# Changing a minibinder against an archaeal TrmB domain

The surface covered by this binder was made mostly of helices, with a short loop running into one of them. It offered exposed aromatic rings, a methionine and several charged side chains, so greasy and polar patches lay close together. It belonged to an archaeal protein, the transcription regulator TrmB N-terminal domain-containing protein.

The target sequence: MAIQIRAIEELYVYLKQFGLTDYQAQGTAAVMILGKATAREVSKNTNIQMKHVHRTMQELGYFGLIETIETRPMLYIAKPDEVLERLIGMKEEKLEKLQSKREDLLGTIEDYQSSVKLTIEV

The starting design, a helical minibinder of 65 residues: SLEGLSGEEIHAAIIALSERAAADPELSGEKRKIARNIADLYRSIPPDTDAEYYASFYRRLEDFL

In silico complex, binder last:
């Protein structure tokens, strides 16, 4: 129990660096450590109240971090290697987008600087 | 800015952001699909009073999109 909760909290801190909300990082960490979890098991192992767990798990499913098995009760699955690959991939995509804008922004700045310089010299 | 908005107002803002993103041709098909799903989810649930969570989610969603 204590070792499991500690592992979830340590993973949670790491996952927040990927731009997840507090609930999303806690929920992802819990399902990754547990492997398969019900909403009740997620709530028990996190600070997420039961009334928020369903919404949080749906959000995570849409991001591709959690799989859902429609049993009674519903089961949430996270495979740690796939979750980390997805999160890293999302960060890589963001970095690539920022890098592609770098040259455009530099060109715009140079155009603006040239316009200001011409105005001042006149 | 989300400053001073209630949970209900931020809940509506999440829907508006998601619907705008779902229709944005500049976004990837994957991101547009995610945005559509988020909009549908939030339209299907009543707003609650957790303004802090909604604001956190709005900012994360805005950055992701």
């Amino acid at each position: 129990m204590a070792i499991q909760i500690r592992a979830i909290e340590e993973l949670y801190v790491y996952l927040k660096q990927f731009g997840l909300t507090d609930y999303q990082a806690q929920g992802t960490a819990a399902v990754m450590i547990l492997g398969k979890a019900t909403a009740r098991e997620v709530s028990k192992n996190t600070n997420i109240q039961m009334k928020h767990v369903h919404r949080t798990m749906q959000e995570l499913g849409y991001f591709g971090l959690i799989e859902t098995i429609e049993t009674r009760p519903m089961l949430y699955i996270a495979k740690p290697d796939e979750v980390l690959e997805r999160l890293i991939g999302m960060k890589e995509e963001k970095l690539e987008k920022l890098q592609s804008k770098r040259e455009d922004l530099l060109g715009t700045i140079e155009d603006y600087q040239s316009s200001v310089k011409l105005t001042i010299e006149v | 800015s989300l400053e001073g908005l209630s949970g209900e107002e931020i809940h509506a803002a999440i829907i508006a952001l998601s619907e705008r993103a779902a229709a944005d041709p500049e976004l990837s098909g994957e991101k547009r699909k995610i945005a559509r799903n988020i909009a549908d989810l939030y339209r299907s649930i009543p707003p609650d009073t957790d303004a802090e969570y909604y604001a956190s989610f709005y900012r994360r969603l805005e950055d992701f999109l």

The structures and the effects on binding described here all came from computer prediction, so they are plausible estimates and not measurements.

In the starting model, the binder's second helix lay across the target's Q58, E59, Y62 and F63. The loop after it met the target's R55, and the third helix ran from the target's T21 and Y23 to its M90 and K94. A script chose the changes, and each mutant was made from the best design so far and compared with it.

1. The first mutant, D48H, was expected to be a much weaker binder. In the starting design, D48 sat in the loop between the binder's second and third helices and formed a salt bridge with the target's R55. With histidine there, the model could not place the binder reliably. Histidine is bulkier than aspartate and carries no negative charge, so the loss of that charge pair was a likely cause. The starting design was kept.

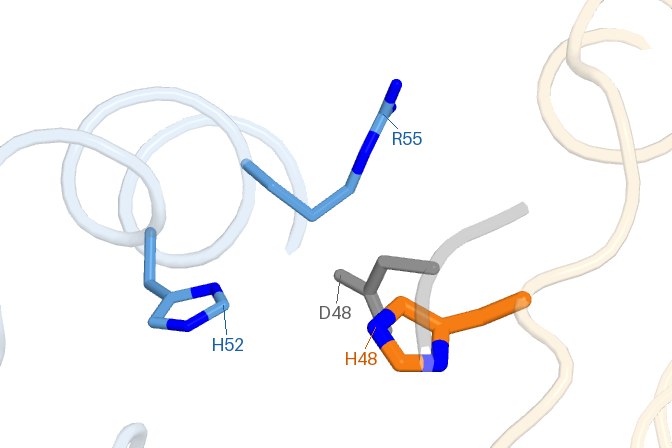
D48H beside the target's H52 and R55, with the old side chain in gray, the new one in orange and target residues in blue. Only one of the repeated predictions is pictured each time, with dashes for its possible hydrogen bonds; the text counts only contacts that most of the models share.

2. With L41Q, predicted binding was far weaker. L41, on the binder's second helix, had rested against the target's Q58 and Y62, and the mutant had no dependable bound position. Glutamine is not far from leucine in size, but it ends in a polar amide. That probably made it a poor substitute for a compact, greasy side chain next to a tyrosine ring. Leucine stayed.

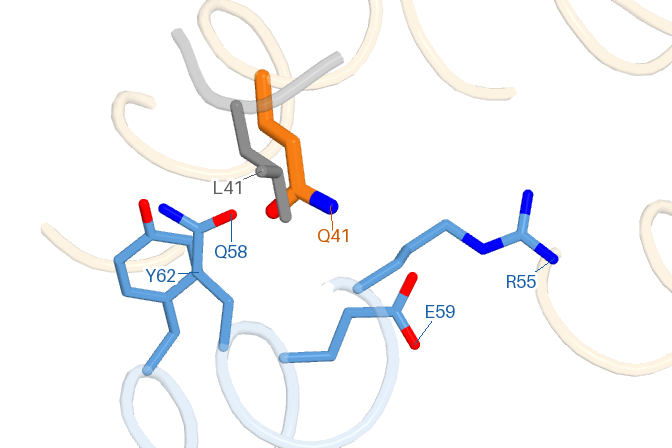
L41Q with the target's R55, Q58, E59 and Y62.

3. D50Y was predicted to be harmful. The binder's loop residue D50 only grazed the target's Y23, whereas the new tyrosine packed against it. The added contact did not explain the result. Aspartate just ahead of a helix often helps to cap it, so the binder may have lost some support for its own shape, which a small polar residue could supply. The change was dropped.

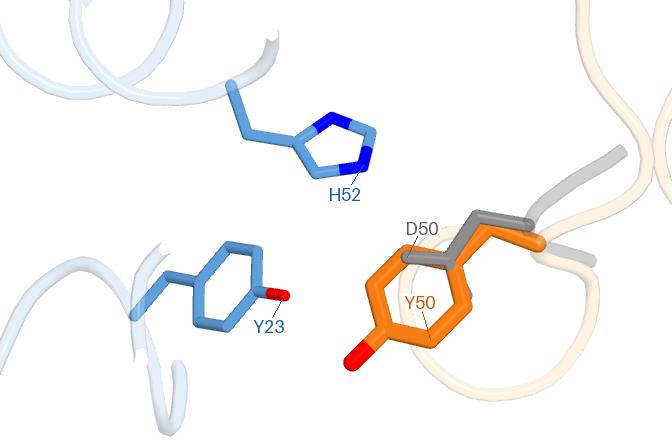
D50Y near the target's Y23 and H52.

4. Predicted binding was weaker for D63S. Near the end of the binder's third helix, D63 had lain against the target's K94 and made a salt bridge with it. Serine, shorter and uncharged, hardly reached that lysine. A hydrogen bond appeared between the backbone of the binder's L65 and the target's K97, but it apparently did not make up for the missing charge pair. Aspartate was retained.

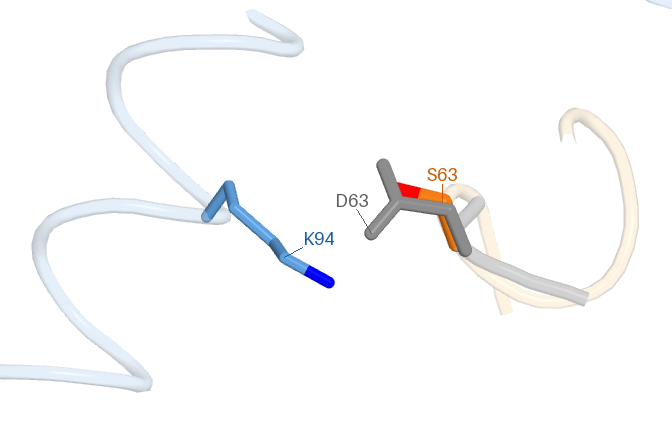
D63S and the target's K94.

5. L41Y was expected to be a much weaker binder. The leucine's packing against the target's Q58 and Y62 gave way to a complex that could not be modelled with confidence. Tyrosine has plenty of nonpolar surface, but it is long, flat and tipped with a hydroxyl. Together with the glutamine result, this suggested that the site suited a moderately sized, fully nonpolar side chain. The starting design remained the best design so far.

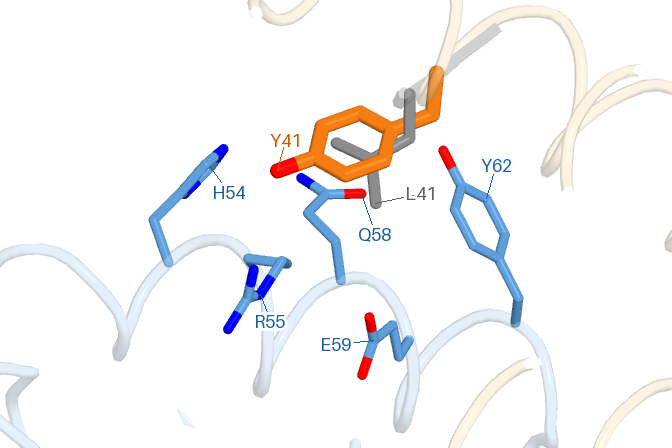
L41Y among the target's H54, R55, Q58, E59 and Y62.

6. The change F57N was predicted to be very harmful. F57 projected from the binder's third helix into the middle of the interface, touching the target's T21, Q24, E59 and F63. Asparagine left the binder without a well-defined place on the target. A small amide presumably could not fill the space of a ring that spanned the target's loop and its neighbouring helices. Phenylalanine stayed.

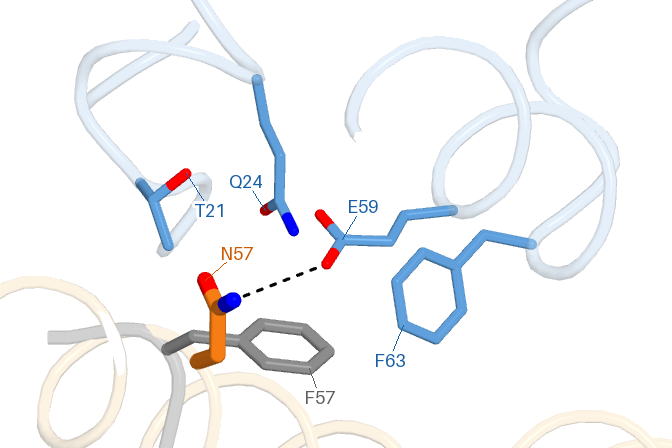
F57N surrounded by the target's T21, Q24, E59 and F63.

7. For F57Q, predicted binding was far weaker. Glutamine reaches further than asparagine, yet the model again found no convincing arrangement to replace the one in which the binder's ring met the target's T21, Q24, E59 and F63. Most of those neighbours are polar, which might seem to invite an amide. The two results instead suggested that the site depended on a broad nonpolar surface. This change was also discarded.

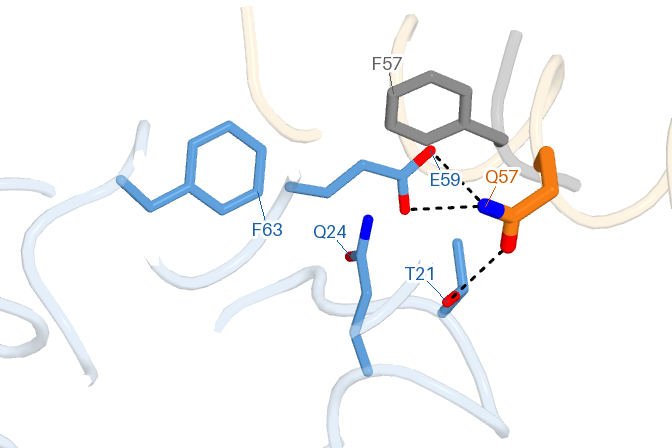
F57Q with the target's T21, Q24, E59 and F63.

8. Y53W was predicted to be very harmful. Early in the binder's third helix, Y53 had hydrogen-bonded to the target's T21 and E59 while packing against its T21, Y23 and R55. The tryptophan mutant could not be docked with any certainty. Its larger ring system may have crowded the site, and it had no oxygen to take over the hydroxyl's hydrogen bonding. The starting design was kept.

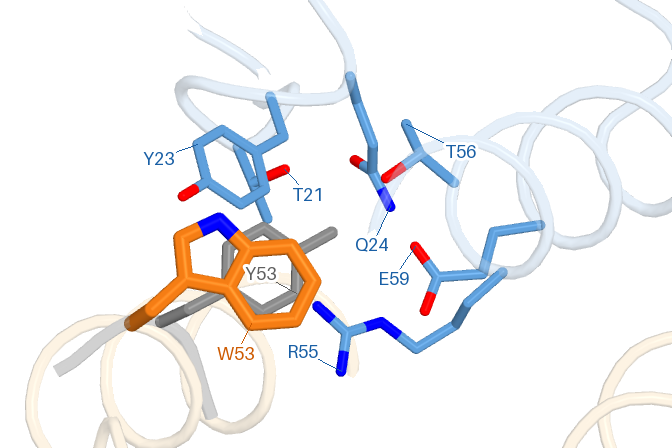
Y53W, laid onto the earlier design's pose, with the target's T21, Y23, Q24, R55, T56 and E59.

9. The F64Y mutant was expected to be a stronger binder. F64, next to the binder's C terminus, had packed against the target's F63 and M90, and tyrosine did the same. The contacts therefore gave no clear reason for the gain. One possibility was that the ring preserved the nonpolar packing while the hydroxyl suited the polar surroundings, which included the target's R86. F64Y was carried forward, and this mutant became the best design so far.

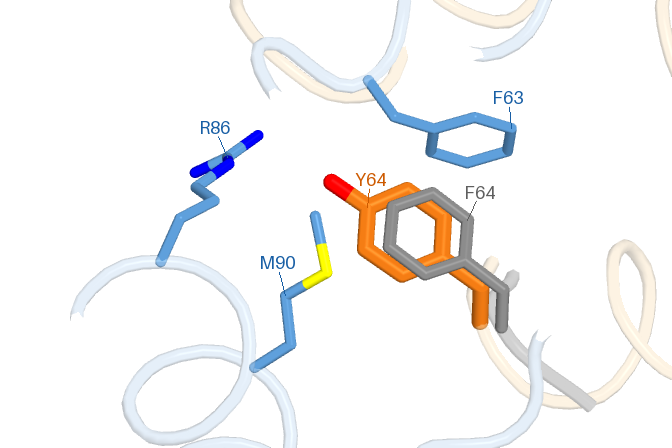
F64Y next to the target's F63, R86 and M90.

10. Y53F left predicted binding far weaker. This change kept the binder's ring and removed only the hydroxyl that had bonded to the target's T21 and E59, yet the model no longer settled on a trustworthy complex. As with tryptophan, an aromatic side chain alone was not enough. The position seemed to need an oxygen able to form hydrogen bonds with the polar groups around it. The change was not kept.

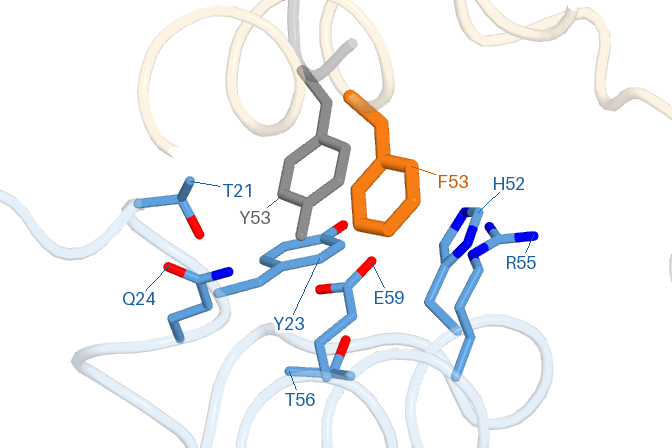
Y53F with the target's T21, Y23, Q24, H52, R55, T56 and E59.

11. D48F was expected to be a much weaker binder. Phenylalanine removed the salt bridge from the binder's loop to the target's R55, and the bound position became uncertain. Aromatic rings can stack against arginine, but neither this ring nor the earlier histidine stood in for aspartate. A negative charge seemed the better match for a patch that also held the target's K51 and H52. D48 stayed.

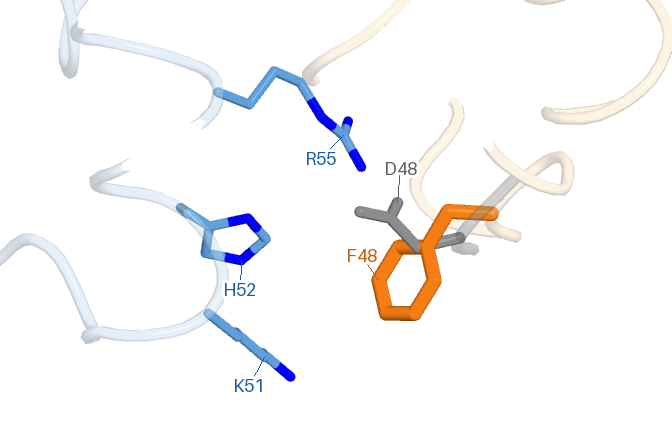
D48F near the target's K51, H52 and R55.

12. Y53E was predicted to be helpful. Like the tyrosine, the binder's new glutamate hydrogen-bonded to the target's T21 and packed against its T21 and Y23. It gave up the bond to the target's E59 and the packing on R55, but gained a hydrogen bond to the backbone of Y23. That residue lies at the start of a target helix, where free backbone NH groups tend to welcome a carboxylate. Elsewhere, the binder's D50 bonded to the target's Y23, while its Y54 bonded to R55 and its Y42 packed against the same arginine. All the variants at position 53 fitted the idea that a well-placed oxygen mattered more than a ring. Y53E joined F64Y in the best design so far.

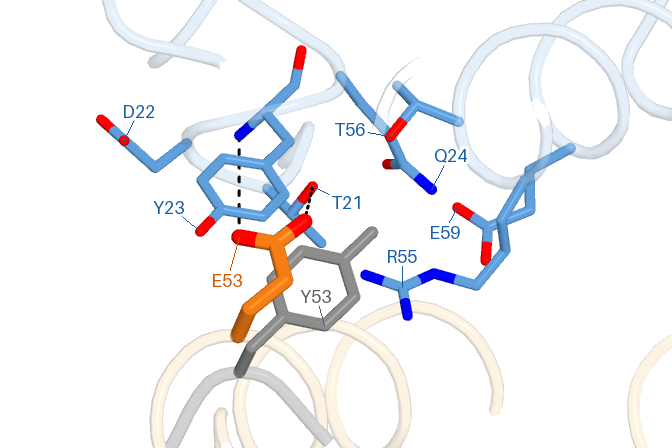
Y53E among the target's T21, D22, Y23, Q24, R55, T56 and E59.

13. With Y42M, predicted binding was much weaker. Y42, on the binder's second helix, had packed against the target's R55 and hydrogen-bonded to its E59. Methionine only brushed E59. The losses spread, as the binder's I38 came away from E59 and its Y54 lost both packing and a hydrogen bond with R55. The tyrosine's rigid ring and hydroxyl probably helped to organise this charged patch in a way that a flexible, nonpolar chain could not. Tyrosine was retained.

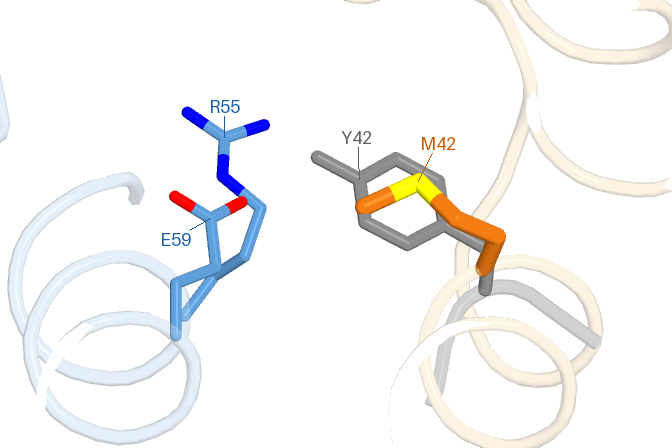
Y42M with the target's R55 and E59.

14. The R60F mutant was expected to be a stronger binder. In the best design so far, R60 on the binder's third helix touched the target's G19 and hydrogen-bonded to its backbone. Phenylalanine lost that bond but packed against the target's G19, L20 and F63. Glycine leaves room for a ring to come close, and covering the adjacent nonpolar side chains probably supplied the gain. It came despite lost packing between the binder's I38 and the target's E59, and between the binder's Y42 and Y54 and the target's R55. R60F was carried forward with Y53E and F64Y.

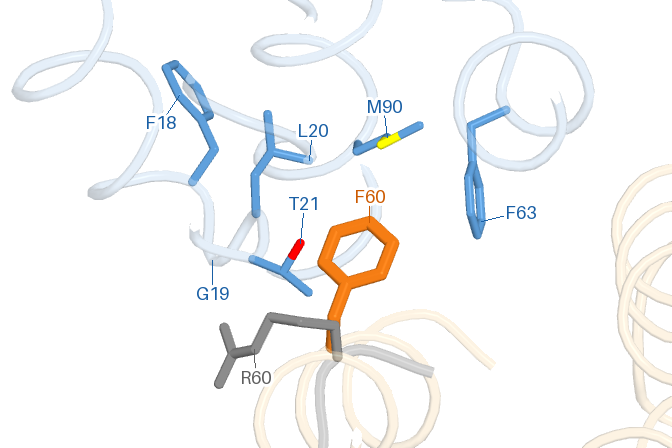
R60F beside the target's F18, G19, L20, T21, F63 and M90.

15. Y54R was predicted to be harmless, though no improvement. Y54, on the binder's third helix, had made a hydrogen bond to the target's R55, while the arginine had no consistent contact with the target. That bond evidently contributed little, perhaps because the binder's D48 already paired with R55. With nothing gained, tyrosine stayed.

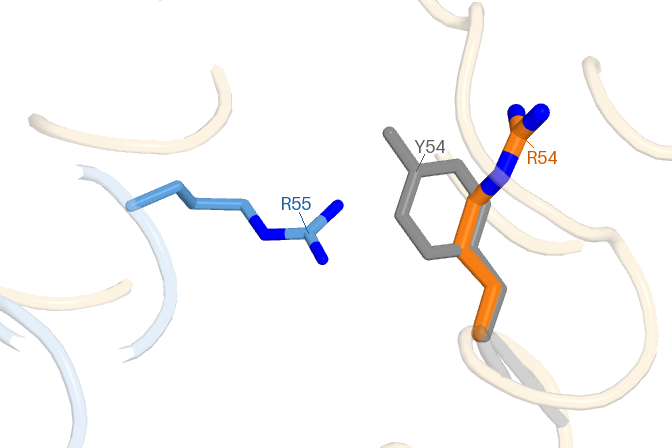
Y54R and the target's R55.

16. Predicted binding was about the same for S56L. Serine at this spot on the binder's third helix touched the target's T21, and so did leucine. The larger side chain found no new partner, which suggested that the position had room to spare but little nonpolar surface to cover. The best design so far kept its serine.

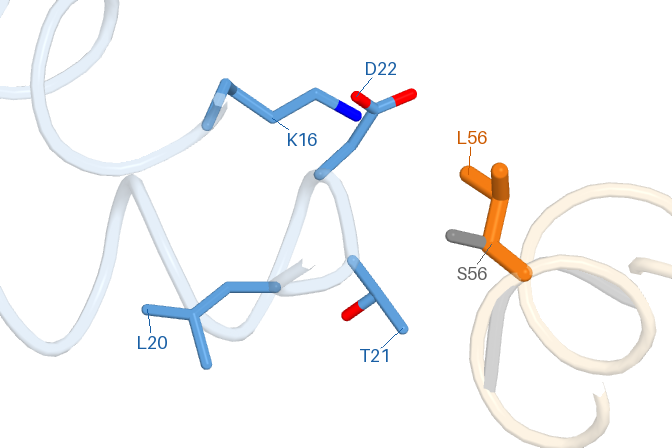
S56L near the target's K16, L20, T21 and D22.

17. D50N was predicted to be neutral. The binder's loop aspartate had a hydrogen bond to the target's Y23, and asparagine preserved it. The charge therefore seemed dispensable. Set beside the earlier tyrosine mutant, which was made in the starting design, this pointed to small size and polarity as the useful features here. The change was not adopted.

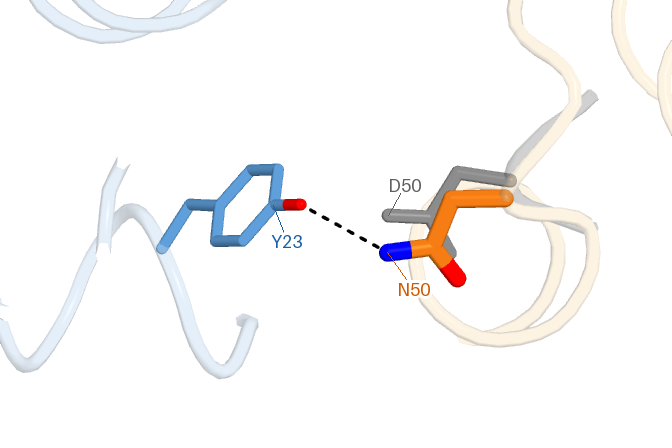
D50N with the target's Y23.

18. F60P was expected to be a much weaker binder. The binder's phenylalanine had covered the target's G19, L20 and F63, but proline made only glancing contact with G19. The binder's L61 also lost its packing against the target's F63. Renewed contacts from the binder's I38 to the target's E59, and from its Y42 to R55, did not compensate. Proline lacks the reach of phenylalanine or arginine, and with no backbone NH it probably disturbed the third helix too. Phenylalanine stayed.

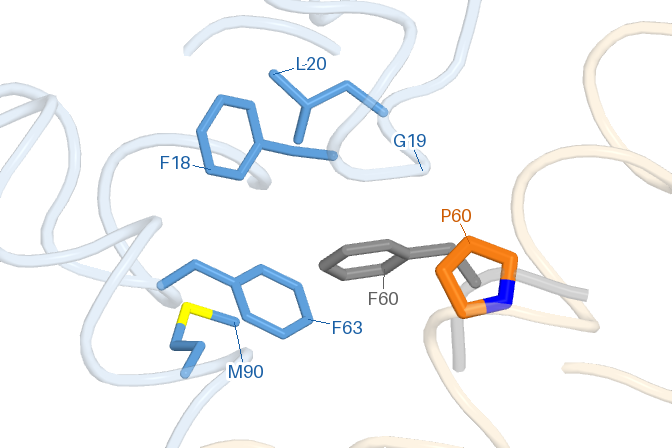
F60P with the target's F18, G19, L20, F63 and M90.

The best design overall carried Y53E, R60F and F64Y. Its predicted binding was far stronger than that of the starting design, and its interface was modelled with confidence. In this model, the binder's Y64 also hydrogen-bonded to the target's R86, a possible use for the added hydroxyl.

The final sequence: SLEGLSGEEIHAAIIALSERAAADPELSGEKRKIARNIADLYRSIPPDTDAEEYASFYRFLEDYL

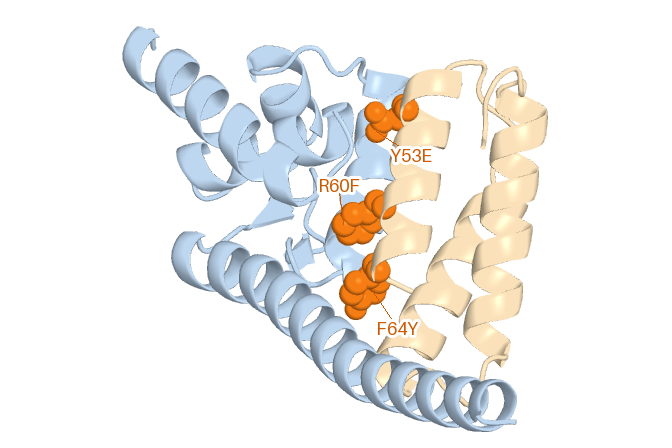
The whole final complex, with the target in pale blue, the binder in pale orange and the side chains that differ from the start as orange spheres.

For this target, the predictions favored a nonpolar centre. The binder's F57, F60 and Y64 gathered around the target's F63, with F60 reaching the loop at G19 and L20 and Y64 reaching M90. The binder's L41 supplied compact packing against the target's Q58 and Y62. The binder's I34, N37, I38 and L61 also lined the target's Y62 and F63, and its E30 and K31 paired with the target's R86 and E93, but these positions were never varied.

Around that centre, the predictions favored specific polar partners: glutamate at binder position 53 for the target's T21 and Y23 backbone, tyrosine at 42 for its E59, and aspartates at 48 and 63 for its R55 and K94. Binder position 50 suited a small polar residue, while 54 and 56 each tolerated the substitute tried. The changes to avoid, by these predictions, were amides at 41 or 57, tyrosine at 41 or 50, a ring without a hydroxyl at 53, methionine at 42, proline at 60, and loss of the negative charge at 48 or 63.